The target was a cysteine-rich CPXCG protein from Gammaproteobacteria: MNEERLDTRPIHCPYCNMPFELLVDASQGSHETWEDCPYCCAPIQLRIIVSPYDGELEDVLVGRDDEVL

The starting binder was an antibody Fv, numbered sequentially along each chain: VH: EVQLVQSGAEVKKPGESLKISCKGSGYTFTSYVIGWVRQMPGKGLEWMGMINPKFGGTRYSPSFQGQVTISADKSITTAYLQWSSLKASDTAMYYCARIHINDATIPVDPWGQGTLVTVSS VL: DIVMTQTPLSSPVTLGQPASISCRSSQSLLFIDGTHLLSWLQQRPGQPPRLLIYKASDRFSGVPDRFSGSGAGTDFTLKISRVEAEDVGVYYCMQVLQPPFTFGGGTKVEIK

The two are predicted to dock like this:
Amino acid sequence: MNEERLDTRPIHCPYCNMPFELLVDASQGSHETWEDCPYCCAPIQLRIIVSPYDGELEDVLVGRDDEVL
Amino acid sequence: EVQLVQSGAEVKKPGESLKISCKGSGYTFTSYVIGWVRQMPGKGLEWMGMINPKFGGTRYSPSFQGQVTISADKSITTAYLQWSSLKASDTAMYYCARIHINDATIPVDPWGQGTLVTVSS
Amino acid sequence: DIVMTQTPLSSPVTLGQPASISCRSSQSLLFIDGTHLLSWLQQRPGQPPRLLIYKASDRFSGVPDRFSGSGAGTDFTLKISRVEAEDVGVYYCMQVLQPPFTFGGGTKVEIK
């Protein structure tokens, strides 16, 4: 049985506003990471929020490099 | 007037290094992505990769990943395409192009005049 | 990668007659807003490419209205209603939906 779950979330780049699919590994629990926009190549700050109770992905917070998430 | 002006033609031997340039003017350089395109003699256009000059982030086509380096110096509004060791098969015309990536409007304009690179033994 | 296929490879045309160039993509170029992210470029002999059409059908600034783009999904067409001598060159389709951006193989328009 797979313990790992992979989710795909649509997000918008905070710089160029292009939508793309973000692949999220919720098995890591809540964490912070970075992703380069596939279109404009700008660094996107991400905060991944996972429920500690059922391990489900709750939210993906998206920001520019200078934002506090 | 928005312009991209590329460095002049190059004649090189296999194994030599090369860095060619693309200077933007007439617009805010850091607000646009710069892409690089190869055209081998008598052949079509091939997308090589692109750079965000504000942040330095790059994205390469798979066939060019590890083969060239794309960089930019925003202080002089210039993007670069660089080889550490040229091959005869690198003989081609190289173009830079400005890309406006915003919502669903992705015009690729303007284009540089091209830099002819000739690599022969 | 999205593969772009152009036909014909060469299109010899009598001056003043229409030309039609086809482009097919390996997957849909439909974007979430209902537009298709397909561009057409013209490369005149000895010149860099220039943008003619974007979003499948929108003419870029300064492009004559004899150029028109159409299509949806995976099938797109560039038409030149009345070919002029200055229209000689190679035409490329280019998808800008998904990096890496990719080009068709080109269609040479020439006067016969």

The site centred on two target stretches, Tyr15 to Pro19 and Asp36 to Pro43, rich in cysteine, proline and tyrosine. Heavy-chain CDR-H2 lay mostly against the second stretch and CDR-H3 mostly against the first, while the light chain reached target Met18, Pro19 and Tyr39. Every structure here was modelled, and every verdict on binding is a prediction drawn from those models, with nothing measured.

Step 1 changed heavy-chain arginine 59 to methionine, heavy-chain isoleucine 101 to leucine and light-chain leucine 97 to methionine. The predicted effect was negative. Heavy-chain Met59 still touched target Pro38 but lacked arginine's hydrogen bond to its backbone, and heavy-chain Leu101 traded target Cys16 for Cys40. Light-chain Met97 kept the backbone hydrogen bond to target Tyr39, so the heavy-chain substitutions seemed the likelier causes.

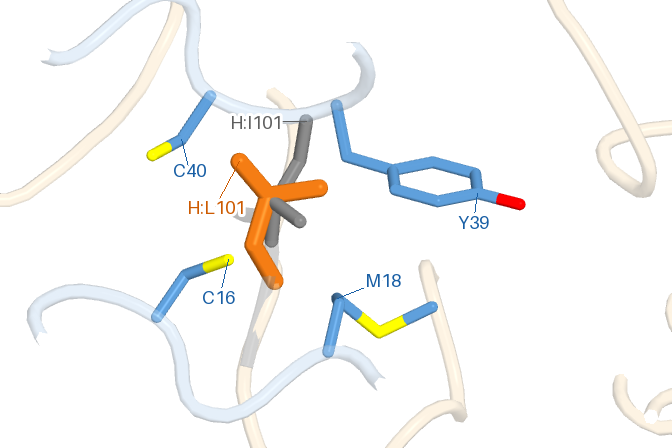
Heavy-chain isoleucine 101 to leucine, with the old side chain gray, the new one orange, and target Cys16, Met18, Tyr39 and Cys40 blue. These views use one predicted model apiece and draw its polar contacts as dashes; the description keeps to bonds found in a majority of the models.

Step 2 took heavy-chain asparagine 52 to tryptophan, phenylalanine 55 to methionine and asparagine 102 to valine. The calculation strongly disfavored this and found no reliable binding arrangement. Heavy-chain Asn52 had hydrogen-bonded to the backbone of target Cys40, a geometry that a large indole probably could not reproduce, though the other substitutions may have contributed.

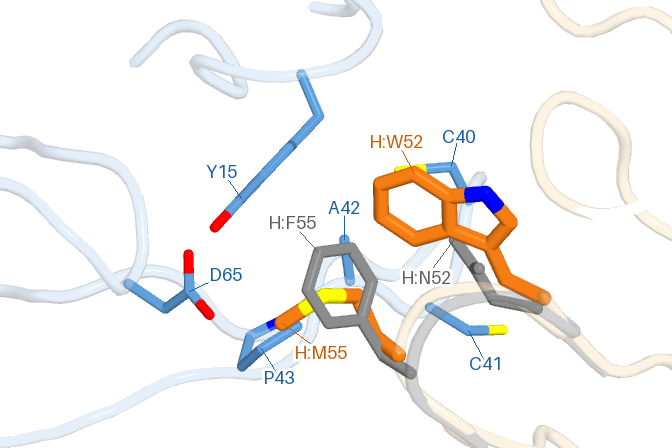
Heavy-chain asparagine 52 to tryptophan and phenylalanine 55 to methionine, overlaid on the earlier pose near target Tyr15 and Cys40 to Pro43.

In step 3, heavy-chain glycine 57 went to lysine, arginine 59 to methionine and isoleucine 106 to methionine. The predicted effect was strongly negative, and the binder's placement became uncertain. The original residues had sat by target Cys41, Pro38 and Met18 respectively, but the damage could not be traced to any one of them.

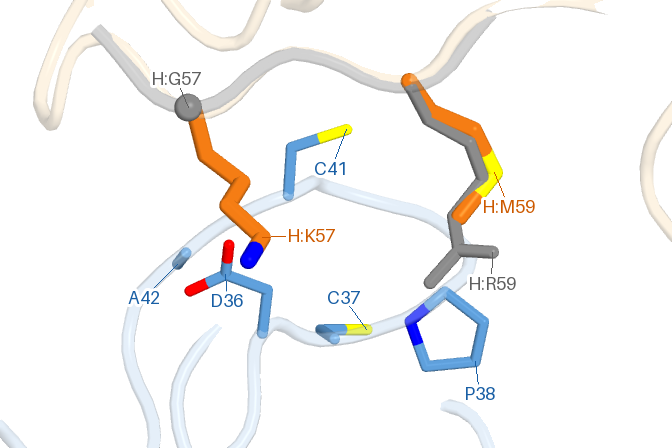
Heavy-chain arginine 59 to methionine and glycine 57 to lysine, laid on the earlier pose near target Pro38 and Cys41.

Step 4, heavy-chain phenylalanine 55 to tyrosine, was neutral in the calculation and was not kept. Either ring rested against target Tyr15, Ala42 and Pro43, suggesting that the ring did the work and the hydroxyl added little.

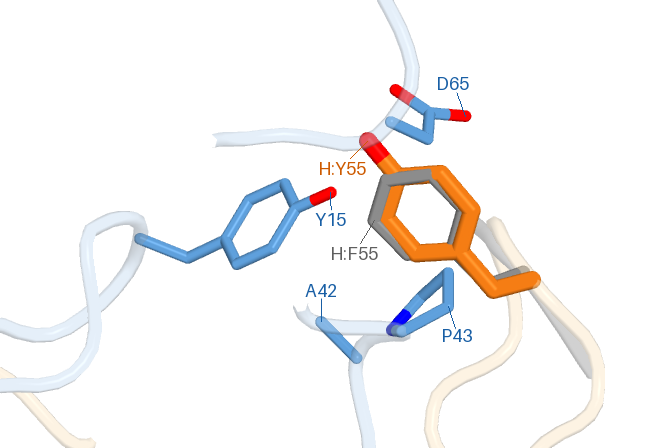
Heavy-chain phenylalanine 55 to tyrosine beside target Tyr15, Ala42, Pro43 and Asp65.

Step 5, heavy-chain proline 107 to glutamate, was favored by the calculation and became the running best. Neither residue made lasting contact with the target, so the contacts did not explain the gain. Releasing proline's backbone restraint or adding a charge may have helped CDR-H3 indirectly.

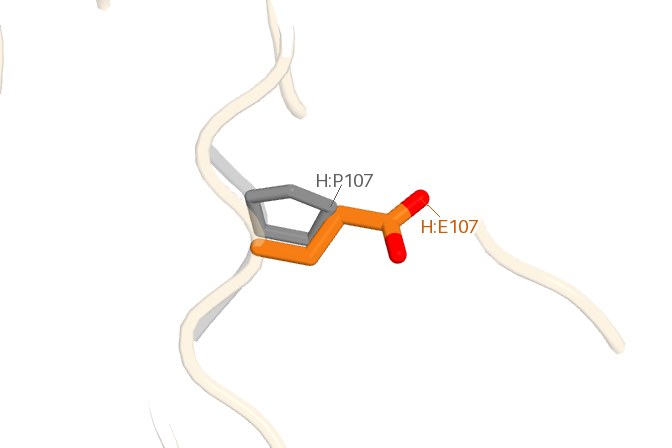
Heavy-chain proline 107 to glutamate, with no target residue close enough to draw.

Step 6 combined heavy-chain histidine 100 to asparagine, heavy-chain alanine 104 to glycine and light-chain phenylalanine 31 to leucine. The predicted effect was positive, and all three were carried forward. Light-chain Leu31 covered target Met18 and Pro19 as phenylalanine had, so this nonpolar patch apparently needed no ring. Heavy-chain position 104 still only grazed Met18, and position 100 stayed off the target. Light-chain Pro99 gained contact with target Pro38, but no single substitution could be credited.

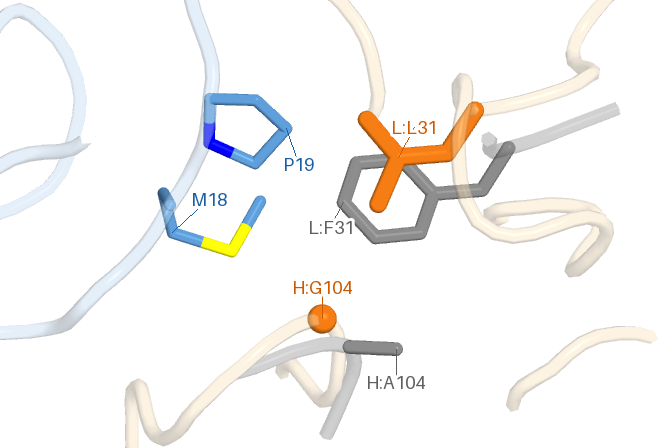
Light-chain phenylalanine 31 to leucine and heavy-chain alanine 104 to glycine beside target Met18 and Pro19.

Step 7 changed heavy-chain arginine 59 to alanine, heavy-chain glycine 104 to phenylalanine and light-chain proline 99 to tryptophan. It was heavily disfavored, with no trustworthy model of the complex. Heavy-chain Arg59 and light-chain Pro99 had both leaned on target Pro38, so shrinking one while enlarging the other may have spoiled that fit.

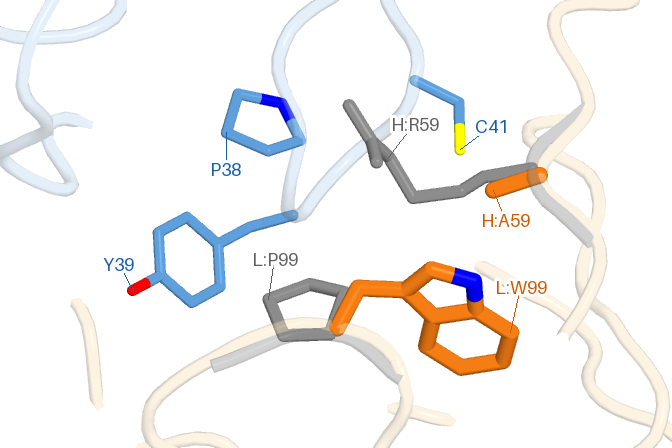
Heavy-chain arginine 59 to alanine and light-chain proline 99 to tryptophan, overlaid on the earlier pose near target Pro38, Tyr39 and Cys41.

Step 8, heavy-chain valine 33 to alanine, had a large negative predicted effect. Valine had packed against target Cys40, which alanine no longer reached. Heavy-chain Asn52 picked up contact there, but heavy-chain Ile101 lost target Cys16, Met18 and Tyr39. Valine's two methyl groups therefore seemed to support packing well beyond their own.

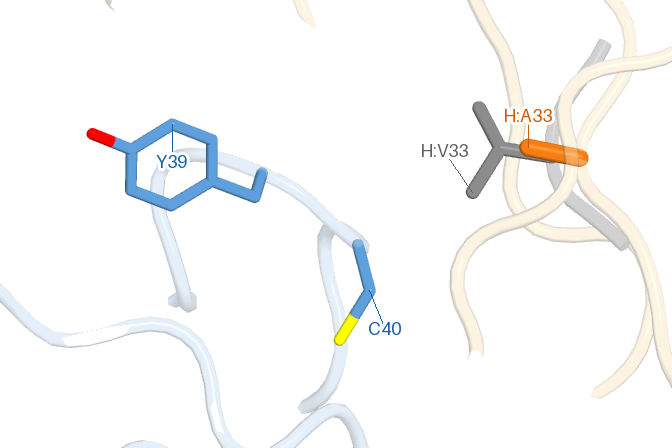
Heavy-chain valine 33 to alanine beside target Tyr39 and Cys40.

Step 9 took heavy-chain asparagine 52 to tyrosine, heavy-chain phenylalanine 55 to leucine and light-chain leucine 31 to tyrosine. The calculation strongly disfavored the set and could not place the binder with confidence. The hydrogen bond to target Cys40 and the packing around target Tyr15 and Met18 were all put at risk together.

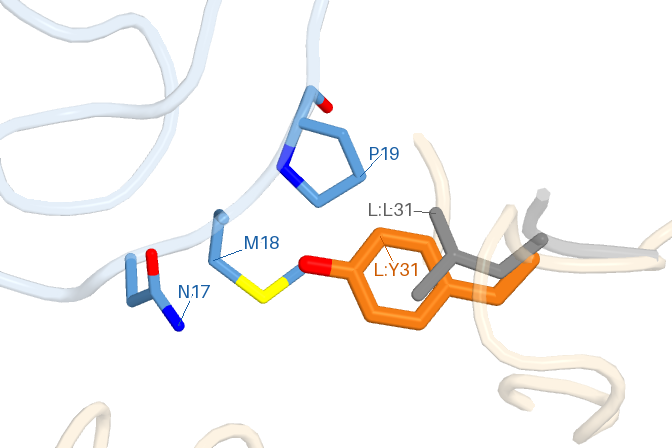
Light-chain leucine 31 to tyrosine, laid on the earlier pose near target Asn17, Met18 and Pro19.

In step 10, heavy-chain glycine 57 and isoleucine 101 both went to leucine, and light-chain phenylalanine 101 to histidine. The predicted effect was negligible, so the running best stood. Heavy-chain Leu57 added packing against target Cys41 and Pro43, while heavy-chain Leu101 lost target Met18 and light-chain His101 lost target Tyr39. Heavy-chain Met50 also left Tyr39, and heavy-chain Arg59 and Asp103 lost their hydrogen bonds to the target backbone. Gains and losses may have cancelled.

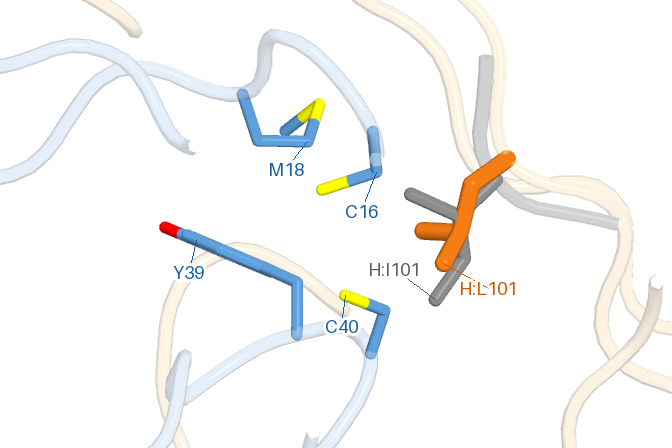
Heavy-chain isoleucine 101 to leucine among target Cys16, Met18, Tyr39 and Cys40.

Step 11, light-chain histidine 36 to tyrosine, left the prediction essentially unchanged and was dropped. Neither side chain engaged the target steadily. The hydrogen bond from heavy-chain Arg59 to target Pro38 disappeared again, which suggested it was dispensable.

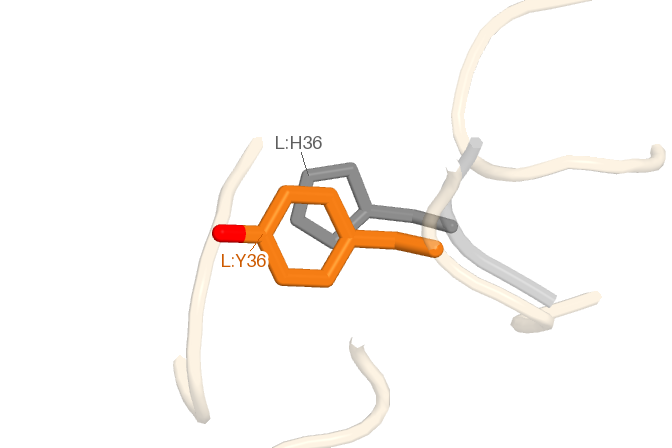
Light-chain histidine 36 to tyrosine, with no target residue near enough to show.

Step 12 changed heavy-chain valine 33, asparagine 52 and asparagine 102 all to tyrosine. The predicted effect was strongly negative. Heavy-chain Tyr33 reached target Cys16, Met18 and Tyr39 and hydrogen-bonded to the Cys40 backbone. Heavy-chain Tyr52 bonded to the backbone of target Tyr15, and heavy-chain Tyr102 found no steady partner. However, the binder shifted: heavy-chain Met50 and Arg59 lost their packing, and heavy-chain Lys54 approached the like-charged target Arg64. The new rings apparently won their contacts at the expense of the overall fit.

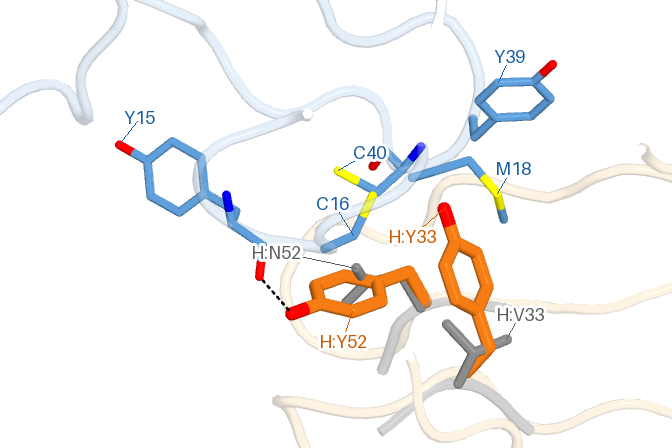
Heavy-chain valine 33 and asparagine 52 to tyrosine, with the old binder laid on the new pose near target Tyr15, Cys16, Met18, Tyr39 and Cys40.

Step 13 took light-chain threonine 35 to valine, proline 99 to threonine and phenylalanine 101 to tyrosine. The calculation favored the trio, making it the running best. The contacts offered no explanation: light-chain Val35 stayed off the target, and light-chain Thr99 and Tyr101 only brushed target Pro38 and Tyr39, where their predecessors had packed. Heavy-chain Met50 also lost Tyr39, and heavy-chain Arg59 lost its hydrogen bond.

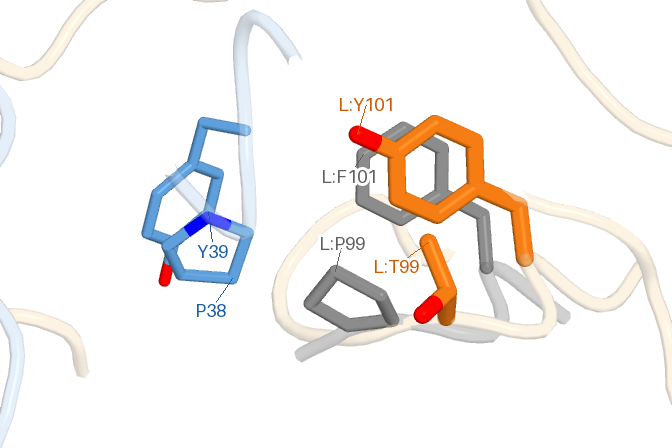
Light-chain proline 99 to threonine and phenylalanine 101 to tyrosine beside target Pro38 and Tyr39.

Step 14 combined heavy-chain asparagine 52 to valine, phenylalanine 55 to leucine and aspartate 103 to tyrosine. It was strongly disfavored and yielded no dependable complex. Heavy-chain Asn52 and Asp103 had hydrogen-bonded to target Cys40 and to Cys16 and Asn17 respectively, so polar anchors on both stretches may have been disturbed.

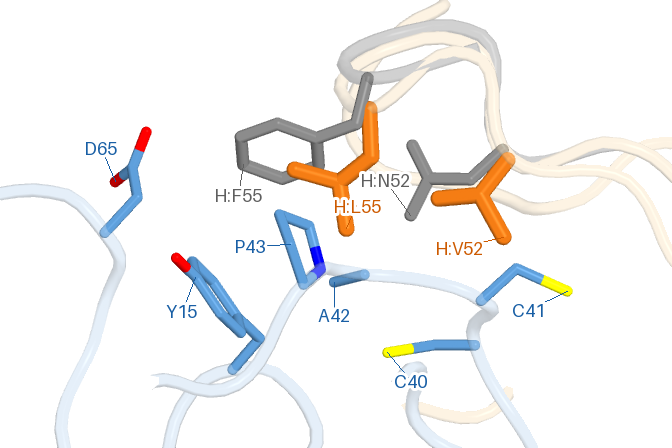
Heavy-chain phenylalanine 55 to leucine and asparagine 52 to valine, overlaid on the earlier pose near target Tyr15 and Cys40 to Pro43.

Step 15, light-chain threonine 99 to serine, was neither favored nor disfavored, and threonine stayed. Removing the methyl group ended a glancing contact with target Pro38 that had evidently mattered little.

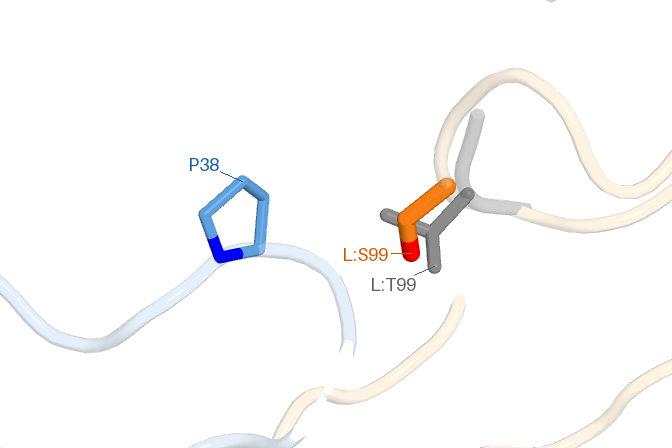
Light-chain threonine 99 to serine beside target Pro38.

In step 16, heavy-chain glycine 104 went to phenylalanine, heavy-chain isoleucine 106 to tyrosine and light-chain leucine 31 to phenylalanine. The predicted effect was sharply negative, leaving the binding mode unresolved. All three positions bordered target Met18. The starting design had accommodated light-chain Phe31, so the heavy-chain rings or the combined bulk were the likelier problem.

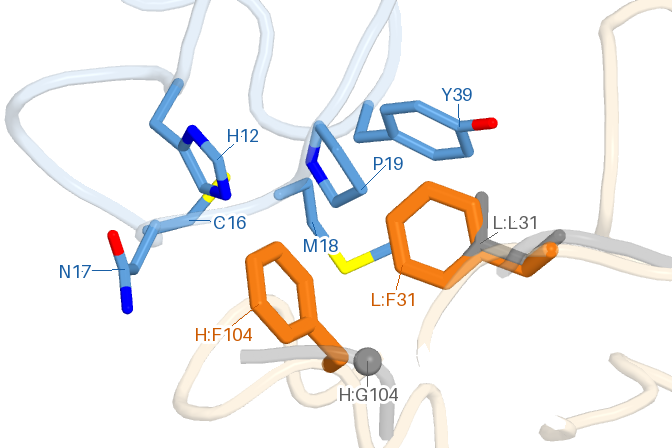
Light-chain leucine 31 and heavy-chain glycine 104 to phenylalanine, laid on the earlier pose near target Asn17, Met18 and Pro19.

Step 17, heavy-chain asparagine 52 to isoleucine, was strongly disfavored by the calculation. This substitution alone left no credible docked arrangement. Isoleucine's side chain cannot hydrogen-bond to the backbone of target Cys40, which pointed to a need for the small amide. That reading fitted the earlier sets containing tryptophan, tyrosine or valine here.

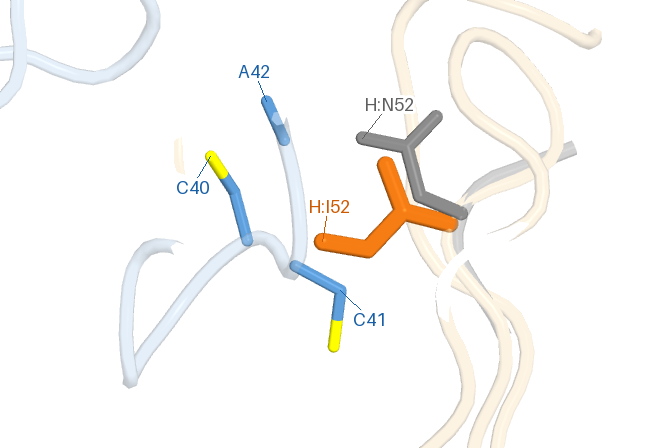
Heavy-chain asparagine 52 to isoleucine, overlaid on the earlier pose near target Cys40, Cys41 and Ala42.

Step 18 changed heavy-chain arginine 59 and isoleucine 101 to tryptophan, and light-chain leucine 31 to tyrosine. The predicted effect was large and negative, and the complex could not be modelled reliably. Heavy-chain Ile101 had nestled among target Cys16, Met18, Tyr39 and Cys40, where an indole plausibly lacked room, although it was not tested alone.

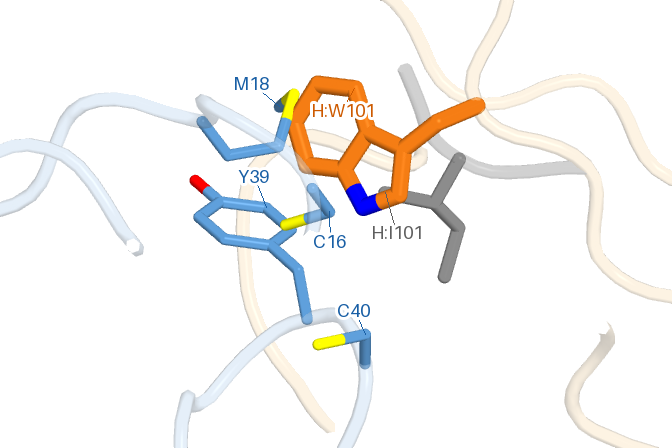
Heavy-chain isoleucine 101 to tryptophan, laid on the earlier pose among target Cys16, Met18, Tyr39 and Cys40.

The best design overall came from step 13 and carried the substitutions of steps 5, 6 and 13: VH: EVQLVQSGAEVKKPGESLKISCKGSGYTFTSYVIGWVRQMPGKGLEWMGMINPKFGGTRYSPSFQGQVTISADKSITTAYLQWSSLKASDTAMYYCARININDGTIEVDPWGQGTLVTVSS VL: DIVMTQTPLSSPVTLGQPASISCRSSQSLLLIDGVHLLSWLQQRPGQPPRLLIYKASDRFSGVPDRFSGSGAGTDFTLKISRVEAEDVGVYYCMQVLQTPYTFGGGTKVEIK

The calculation favored it over the start by a wide margin, with moderate confidence in its modelled interface.

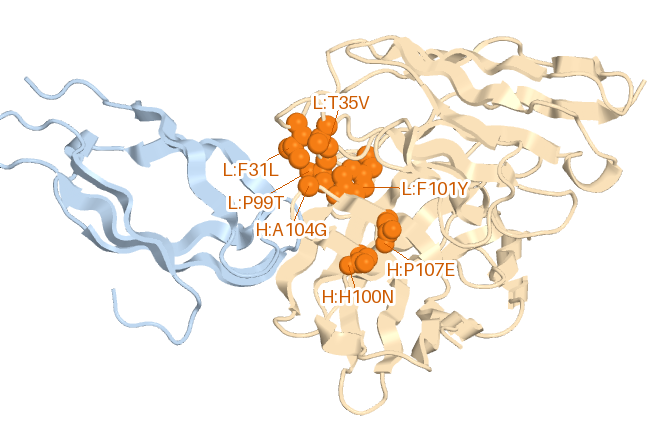
The whole final complex, with the target pale blue, the binder pale orange and side chains that differ from the start as orange spheres.

For this target, the predictions favored preserving the heavy-chain core. The clearest needs were heavy-chain Asn52, a small amide bonding to the backbone of target Cys40, and heavy-chain Val33, a compact branched group against the same cysteine. Less directly, they supported a ring at heavy-chain 55 over target Tyr15, Ala42 and Pro43, and heavy-chain Asp103 bonding to target Cys16 and Asn17. Around target Met18, medium aliphatic side chains suited heavy-chain 101 and 106 and light-chain 31. Packing from heavy-chain Met50 and Arg59 and the backbone hydrogen bond from light-chain Leu97 to target Tyr39 completed the interface.

The predicted gains came from the margins, in CDR-H3 and the light-chain loops, often with no new contact to explain them. The predictions argued against replacing heavy-chain Asn52, trimming heavy-chain Val33, or crowding several new aromatic rings into the interface.